The target was the toxin ParE3 from Caulobacter vibrioides. The site considered here was a mostly helical surface bearing a mix of hydrophobic, polar and charged side chains.

Target sequence: MGRVIRTRPVSGDLDRVFRDVCENNGVKVASAQLNRIESVFHRLSAFPRLGRDRSDLRPGLRTFSVKPWQVLYRLNGEDVVILRILDGRMNLAAQLGKKT

Starting antibody Fv: VH: EVQLVESGAEVKKPGSSVKVSCKASGGFLSRLGDSWVRQAPGQGLEWMGRIKRSSGTTRYAQKFQGRVTITADESTSTAYMELSSLRSEDTAVYYCARSFSSGKRLFILYWGQGTTVTVSS VL: QSALTQPASVSGSLGQSVTISCTGTSSDIGGGSPVSWYQQHPGKAPNLMIYDTSREPGVSNRFSGSKSGNTASLTISGLQAEDEADYYCSSRDSSGNLVFGGGTKLTVL

The predicted pose of the binder on its target:
């Protein structure tokens, strides 16, 4: 079972998720949602290929849905590298700024 | 739903120690820490410190530094607060709490029922 | 002495509005740390009512929170007898500690 590595943008993404949910539903719901997302990090450390292969967007990219969010990650050996937490109701290519 | 159940009331002599337990049930959040807050009779709320379950790191209010030890046992979902060198002014209700800490945020989501500790000769 | 300053007491008549202030410094509220508000009835544990400007589920919309500069405010409109309680503000200081106001006793006349 590898480690979960969080890249620098993930902290800001989680803060945005917390703030958005808190504003609409209160802090207990917001805290529960962050727990759901972080539980996924734990699941991915045990089953790194559980998410969908999205190499079409970026080489090695994988995504896992935690409705309404998407956990974007990649593998580094047995380790799971969490890249972003994005709104799954929006176009992921646009959110990643996909341009060549 | 989250519930925090504390150990029973205690009567202690000056100079002794007290250890209060706090058992959580109902689906604990990984981002929540274990905070402790006390309230002397007729007084306000006073934060004592917290432990982050994820890292085991602690932070104590300066007033209690050196006298308080906060620990957690993940296998039993139980947190502990031990206060040593008790004095009569330590007579208070001691609340366990589950707190959220992130960036500039620090607040309490859930409170235990409180444990009365009486320090008298 | 509390790090956050609250009035010791406030009062209002049934159906009126009251505001409880909570004043900190640049090291806490003025530094952008959000303020939480707790209600405590006699003999009971405190209960989180509002975080920043967000009410918890089940908290009446008669309760609202605001902040400007170093000061946060809790406003309770349409006062009811059950609103009689102690109210505490709280924030994180620059050292990472949780700090409380001294508490405000609300009396409903």
């Amino acid at each position: 079972m590898g480690r979960v590595i969080r890249t620098r943008p993930v902290s800001g993404d989680l803060d945005r998720v917390f703030r958005d949910v808190c504003e609409n539903n209160g802090v207990k719901v917001a805290s529960a949602q962050l727990n759901r997302i972080e539980s996924v990090f734990h699941r991915l450390s045990a089953f790194p290929r559980l998410g969908r292969d999205r190499s079409d967007l970026r080489p090695g990219l994988r995504t896992f849905s935690v409705k309404p969010w998407q956990v974007l990650y990649r593998l580094n050996g047995e380790d799971v590298v969490i890249l972003r937490i994005l709104d799954g109701r929006m176009n992921l290519a646009a959110q990643l700024g996909k341009k060549t | 739903e989250v519930q925090l159940v504390e150990s029973g009331a205690e009567v202690k002599k000056p100079g002794s120690s007290v250890k209060v337990s706090c058992k959580a049930s109902g689906g604990f959040l990984s981002r929540l820490g274990d905070s402790w807050v006390r309230q002397a009779p007729g007084q306000g709320l006073e934060w004592m410190g917290r432990i982050k379950r994820s890292s085991g790191t602690t932070r104590y209010a300066q007033k209690f530094q050196g006298r308080v030890t906060i620990t957690a046992d993940e296998s039993t979902s139980t947190a502990y607060m031990e206060l040593s060198s008790l004095r009569s002014e330590d007579t208070a209700v001691y609340y366990c709490a589950r707190s959220f800490s992130s960036g500039k945020r620090l607040f309490i989501l859930y409170w235990g029922q409180g444990t009365t500790v009486t320090v008298s000769s | 002495q509390s790090a956050l300053t609250q009035p010791a007491s406030v009062s209002g008549s049934l159906g009126q509005s009251v505001t409880i202030s909570c004043t900190g410094t640049s090291s806490d509220i003025g530094g952008g740390s959000p303020v939480s508000w707790y209600q405590q009835h006699p003999g009971k544990a405190p209960n989180l009512m509002i975080y920043d400007t967000s009410r918890e589920p089940g908290v009446s919309n008669r309760f609202s929170g605001s902040k400007s500069g170093n000061t946060a405010s809790l406003t309770i409109s349409g006062l009811q007898a059950e609103d009689e309680a102690d109210y505490y503000c709280s924030s994180r200081d620059s050292s990472g500690n949780l700090v409380f106001g001294g508490g405000t006793k609300l009396t409903v006349l």

All structures and effects on binding described here came from a structure prediction model, not from laboratory experiments. Binder residues are marked VH or VL and numbered sequentially along each chain; unmarked residues belong to the target. Each round modified the template, the best design so far.

## Round 1

VH R31->H was made in CDR-H1 of the starting design, which could not be placed reliably on the target. The variant ranked better and became the template. VH H31 lay against S31, A32 and N35, suggesting that a compact polar ring suited these small, uncharged residues better than a long cation.

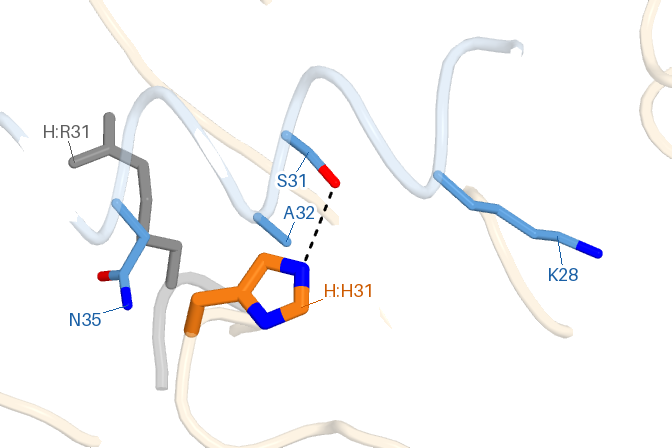
VH R31->H near K28, S31, A32 and N35, with the old binder overlaid on the new pose (old side chain gray, new orange, target blue). Dashes in these pictures mark polar contacts in a single prediction; the text goes by what most predictions agree on, which may be fewer bonds.

## Round 2

In VH F100->L / VL T53->S / VL P57->S, the CDR-H3 phenylalanine had contacted F18, S31 and L34. In CDR-L2, the proline had rested on G26, while the threonine had no stable partner. The design ranked worse and was dropped. It had no reliable pose, possibly because two contacting side chains were trimmed at once.

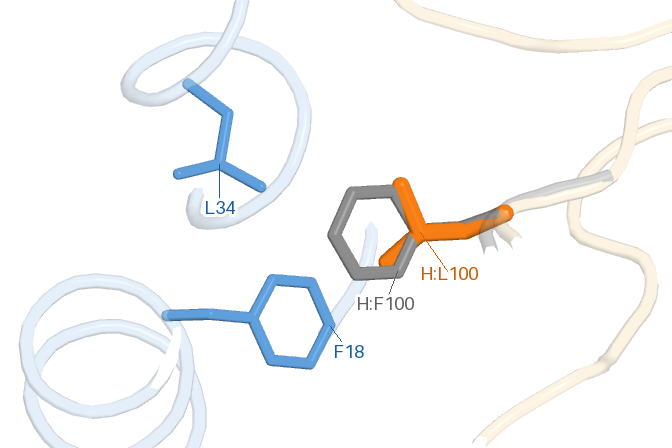
VH F100->L beside F18 and L34, with the old binder overlaid on the new pose.

## Round 3

VH F100->L / VH S102->F / VL S94->N replaced the same phenylalanine, a CDR-H3 serine hydrogen-bonded to E38, and a CDR-L3 serine without lasting contacts. This combination ranked better and was carried forward.

VH F102 packed against L14, D15, F18 and L34, VH L100 retained F18, and VL N94 remained unengaged. VH H31 gained a hydrogen bond to N35, although VH R105 approached the like-charged R19 and VL P57 left G26. The new ring probably helped by covering a largely hydrophobic patch, but it was not tested alone.

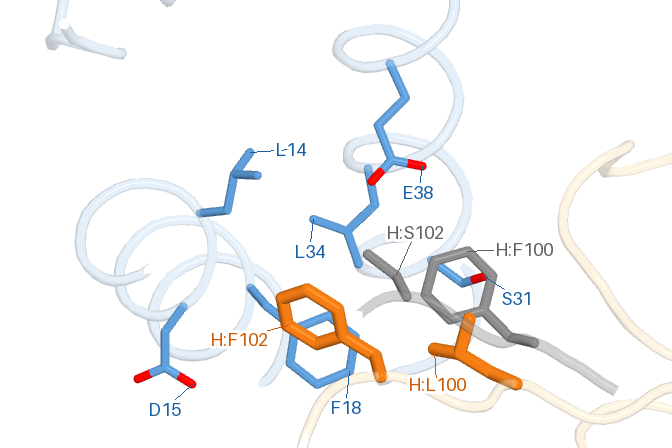
VH S102->F / VH F100->L with L14, D15, F18, S31, L34 and E38.

## Round 4

VH L29->Q / VH T57->D altered CDR-H1 and CDR-H2 residues that lacked consistent target contacts. The ranking was essentially unchanged, and the template stayed. VH Q29 hydrogen-bonded to S31 and met A32 and N35, while VH D57 found no partner. The VH H31 side chain lost its bond to N35, so the new contacts may merely have replaced an old one.

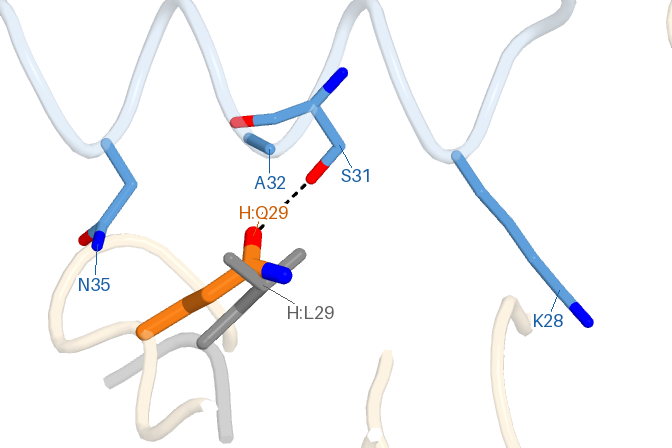
VH L29->Q with K28, S31, A32 and N35.

## Round 5

None of the residues replaced in VH L29->A / VH R53->P / VL S33->Y had steadily touched the target. The variant ranked about level with the template and was not kept. Of the three, only VH A29 reached the target, at N35. That gain was perhaps offset as VH H31 lost N35 and VH F102 lost F18.

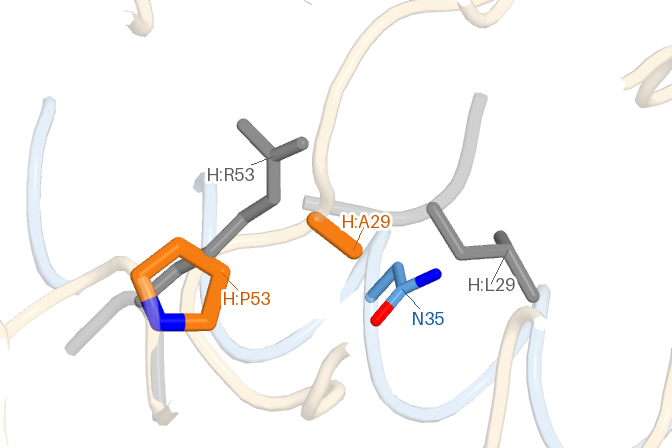
VH L29->A / VH R53->P with N35, the old binder overlaid on the new pose.

## Round 6

VH F102->I / VH F107->Y changed two CDR-H3 rings, the first covering L14, D15, F18 and L34, the second F18 and V27. The pair ranked worse and was discarded. VH I102 reached only F18, VH Y107 just grazed V27, and VH H31 lost N35. Reduced hydrophobic coverage seemed to outweigh new contacts from VH F28 to N35, E38 and H42.

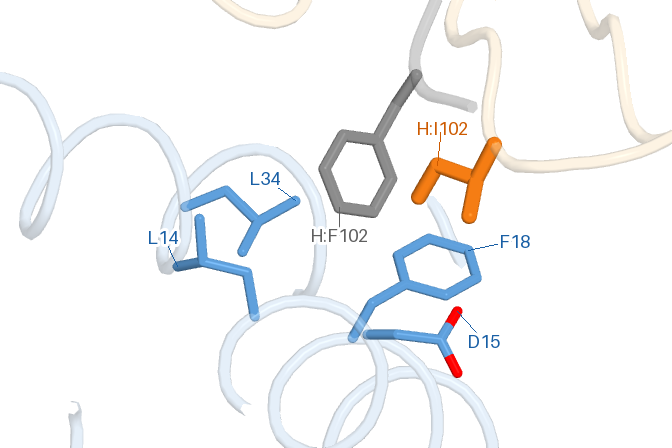
VH F102->I with L14, D15, F18 and L34.

## Round 7

VH G33->E / VH F102->S replaced an unengaged CDR-H1 glycine and, again, the ring on the L14, D15, F18 and L34 patch. This design ranked far worse, leaving the template in place. No dependable pose emerged. Serine probably could not cover the patch, although a charged side chain in place of glycine may also have disturbed CDR-H1.

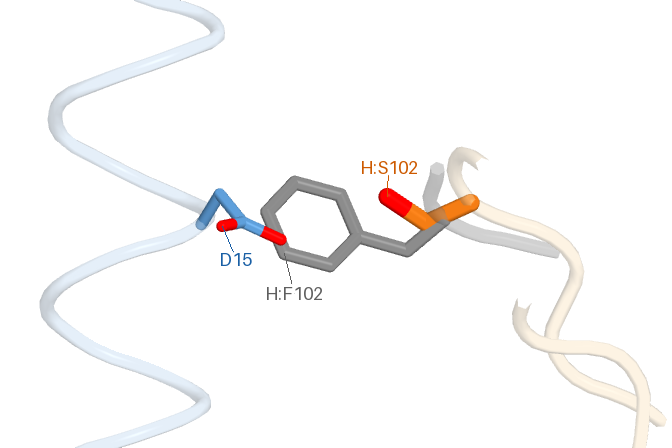
VH F102->S near D15, with the old binder overlaid on the new pose.

## Round 8

The single substitution VH L109->E replaced a CDR-H3 leucine lying against K28. It made little difference to the ranking and was not adopted. VH E109 formed a backbone hydrogen bond with K28 and another bond to S31, and VH S30 bonded to E38. However, VH L100 and VH F102 both lost F18, suggesting an even trade of packing for polar contacts.

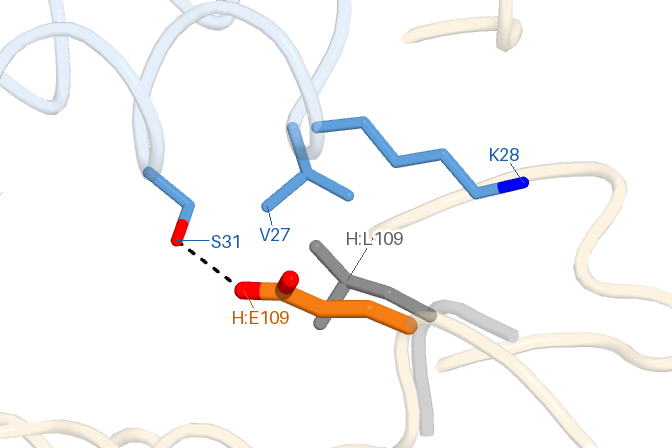
VH L109->E with V27, K28 and S31.

## Round 9

Before VH L32->I / VH F107->V, the CDR-H1 leucine had brushed S31, and the phenylalanine had packed against F18 and V27. The result ranked far better and became the template.

The new residues made only marginal contacts, VH I32 with S31 and N35, and VH V107 with V27. Elsewhere, VH S30 hydrogen-bonded to E38, VH H31 reached L34, and VL S54 bonded to the C22 backbone. Removing bulk may have let the surrounding loops settle, though the two substitutions were not separated.

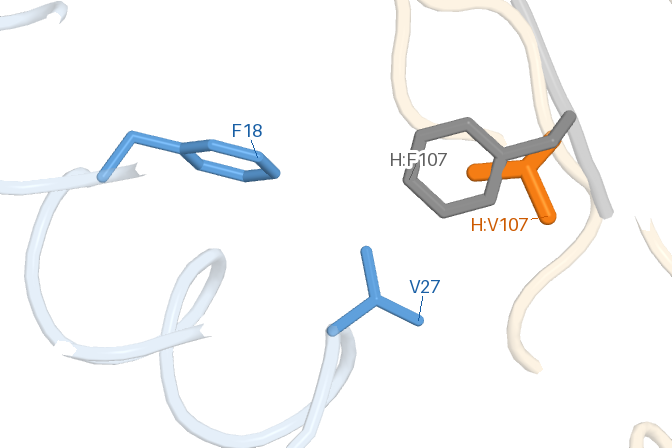
VH F107->V with F18 and V27.

## Round 10

VH L29->R / VH L100->V replaced one leucine that by now lay on N35 and E38 and another that contacted F18. The design ranked slightly worse and was set aside. VH R29 kept both partners and added S39, but formed no salt bridge with E38; VH V100 still met F18. The small cost may have reflected lost packing between VL E56 and K28.

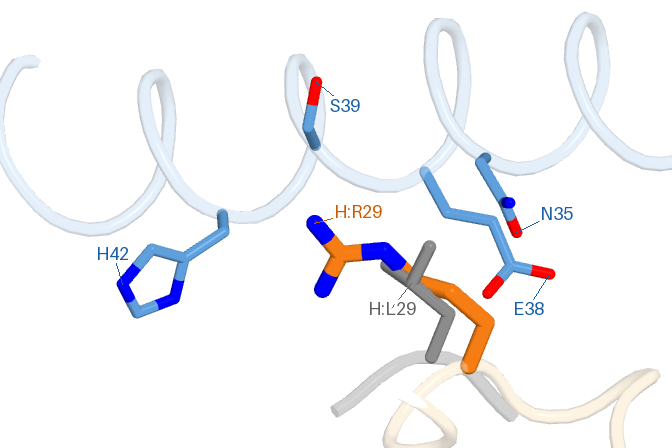
VH L29->R with N35, E38, S39 and H42.

## Round 11

VH L29->A / VL T53->S shortened the leucine on N35 and E38 and a threonine with no regular partner. Ranking slightly better, it became the template. VH A29 only skimmed N35 and E38, and VL S53 stayed unengaged. The contacts did not explain the gain.

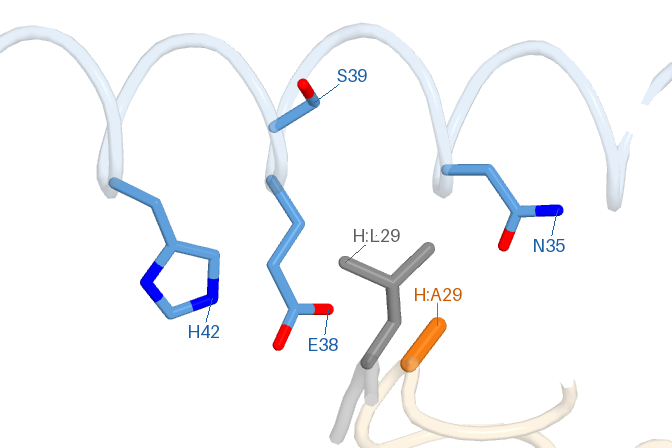
VH L29->A with N35, E38, S39 and H42.

## Round 12

VH S54->T / VH T57->D / VL P57->S involved two unengaged CDR-H2 residues and a proline in faint contact with N25 and V29. The ranking hardly moved, so the template was retained. None of the new residues held a target contact, consistent with these positions contributing little here.

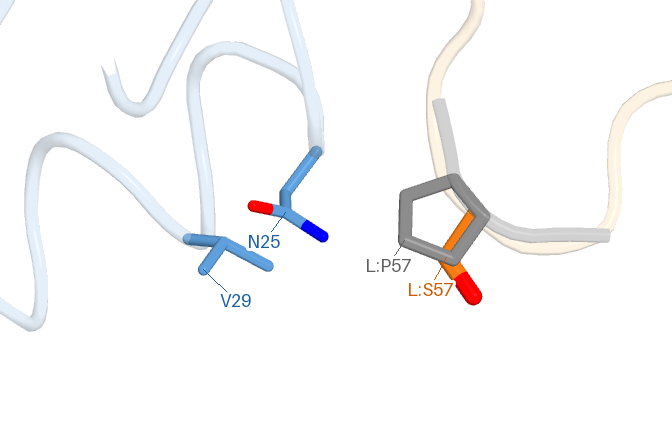
VL P57->S with N25 and V29.

## Round 13

In VH S30->N / VH L100->S / VH Y110->D, the serine had hydrogen-bonded to E38 through backbone and side chain. The leucine had packed against F18 and S31, and the CDR-H3 tyrosine against K28. The variant ranked far worse and was rejected.

VH S100 bonded to S31 and VH D110 formed a salt bridge with K28, but VH N30 disengaged, and VH H31 lost its S31 bonds and L34 packing. The new polar pairs apparently could not replace the CDR-H1 network and the leucine on F18.

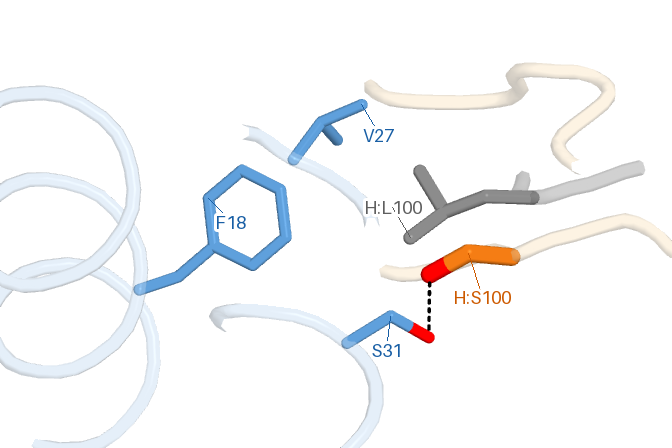
VH L100->S with F18, V27 and S31.

## Round 14

VH T57->D / VH K104->R changed CDR-H2 and CDR-H3 residues with no persistent partners. It ranked about the same and was not carried forward. Although VL L48 gained contact with K28, neither new side chain engaged the target, which probably explained the neutral result.

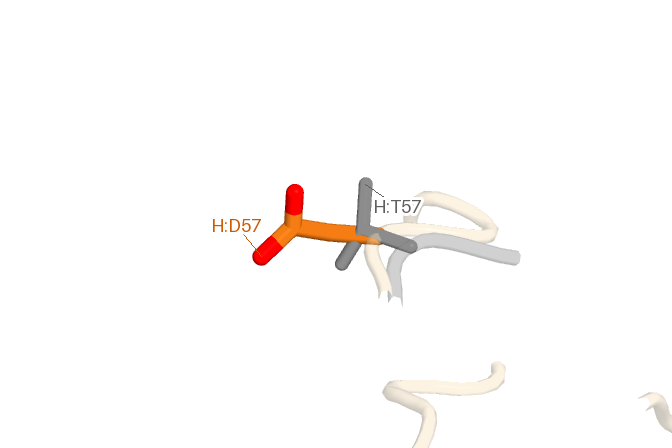
VH T57->D, with no target residue near enough to be drawn.

## Round 15

VH S30->T / VL Y51->L replaced the serine bonded to E38 and a framework tyrosine lying on C22 and V27. The design ranked better and became the template. VH T30 preserved the hydrogen bonds and also packed against E38, plausibly through its added methyl group. VL L51 kept V27, VL P57 settled onto N25, and VL S54 lost its bond to C22. Either substitution could have improved the fit.

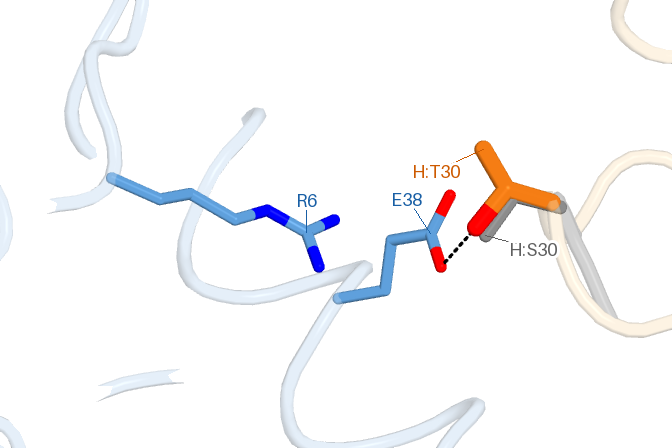
VH S30->T with R6 and E38.

## Final design

The round 15 design was the best overall, ranking far better than the start, with a confidently predicted interface. It carried VH L29->A / S30->T / R31->H / L32->I / F100->L / S102->F / F107->V and VL Y51->L / T53->S / S94->N.

Final sequence: VH: EVQLVESGAEVKKPGSSVKVSCKASGGFATHIGDSWVRQAPGQGLEWMGRIKRSSGTTRYAQKFQGRVTITADESTSTAYMELSSLRSEDTAVYYCARSLSFGKRLVILYWGQGTTVTVSS VL: QSALTQPASVSGSLGQSVTISCTGTSSDIGGGSPVSWYQQHPGKAPNLMILDSSREPGVSNRFSGSKSGNTASLTISGLQAEDEADYYCSSRDNSGNLVFGGGTKLTVL

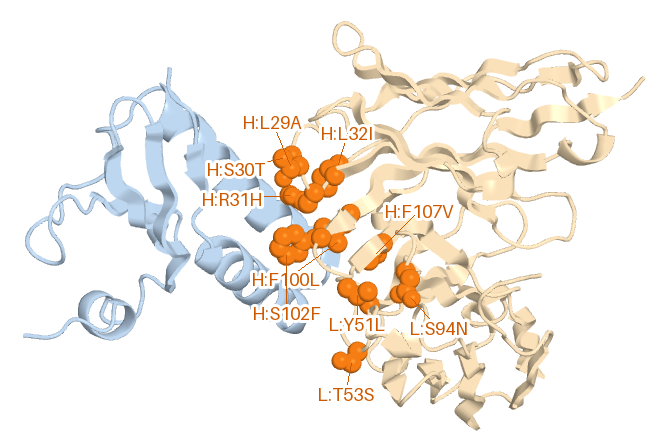
The final complex, with the target pale blue, the binder pale orange and side chains differing from the start as orange spheres.

## What the predictions favored

The predictions favored hydrophobic cover from CDR-H3: an aromatic ring at VH 102 over L14, F18 and L34, supported by leucine at VH 100 and a salt bridge from VH R105 to D15. In CDR-H1 they favored compact hydrogen-bonding residues, with a small hydroxyl side chain at VH 30 for E38 and histidine at VH 31 for S31 and N35.

The stretch from C22 to K28 completed the modelled interface. VH L109, VH Y110, VL L51, VL S54 and VL P57 packed along it, while VL E56 hydrogen-bonded to the backbone of V27 and K28.

Smaller side chains at VH 107 and VH 29 accompanied improvements, whereas variants with CDR-H2 substitutions brought none. The changes to avoid, each seen only in combination, were removing the ring at VH 102, making VH 100 polar and disrupting the CDR-H1 hydrogen bonds. New polar contacts did not improve predicted binding when they came at the expense of packing on F18.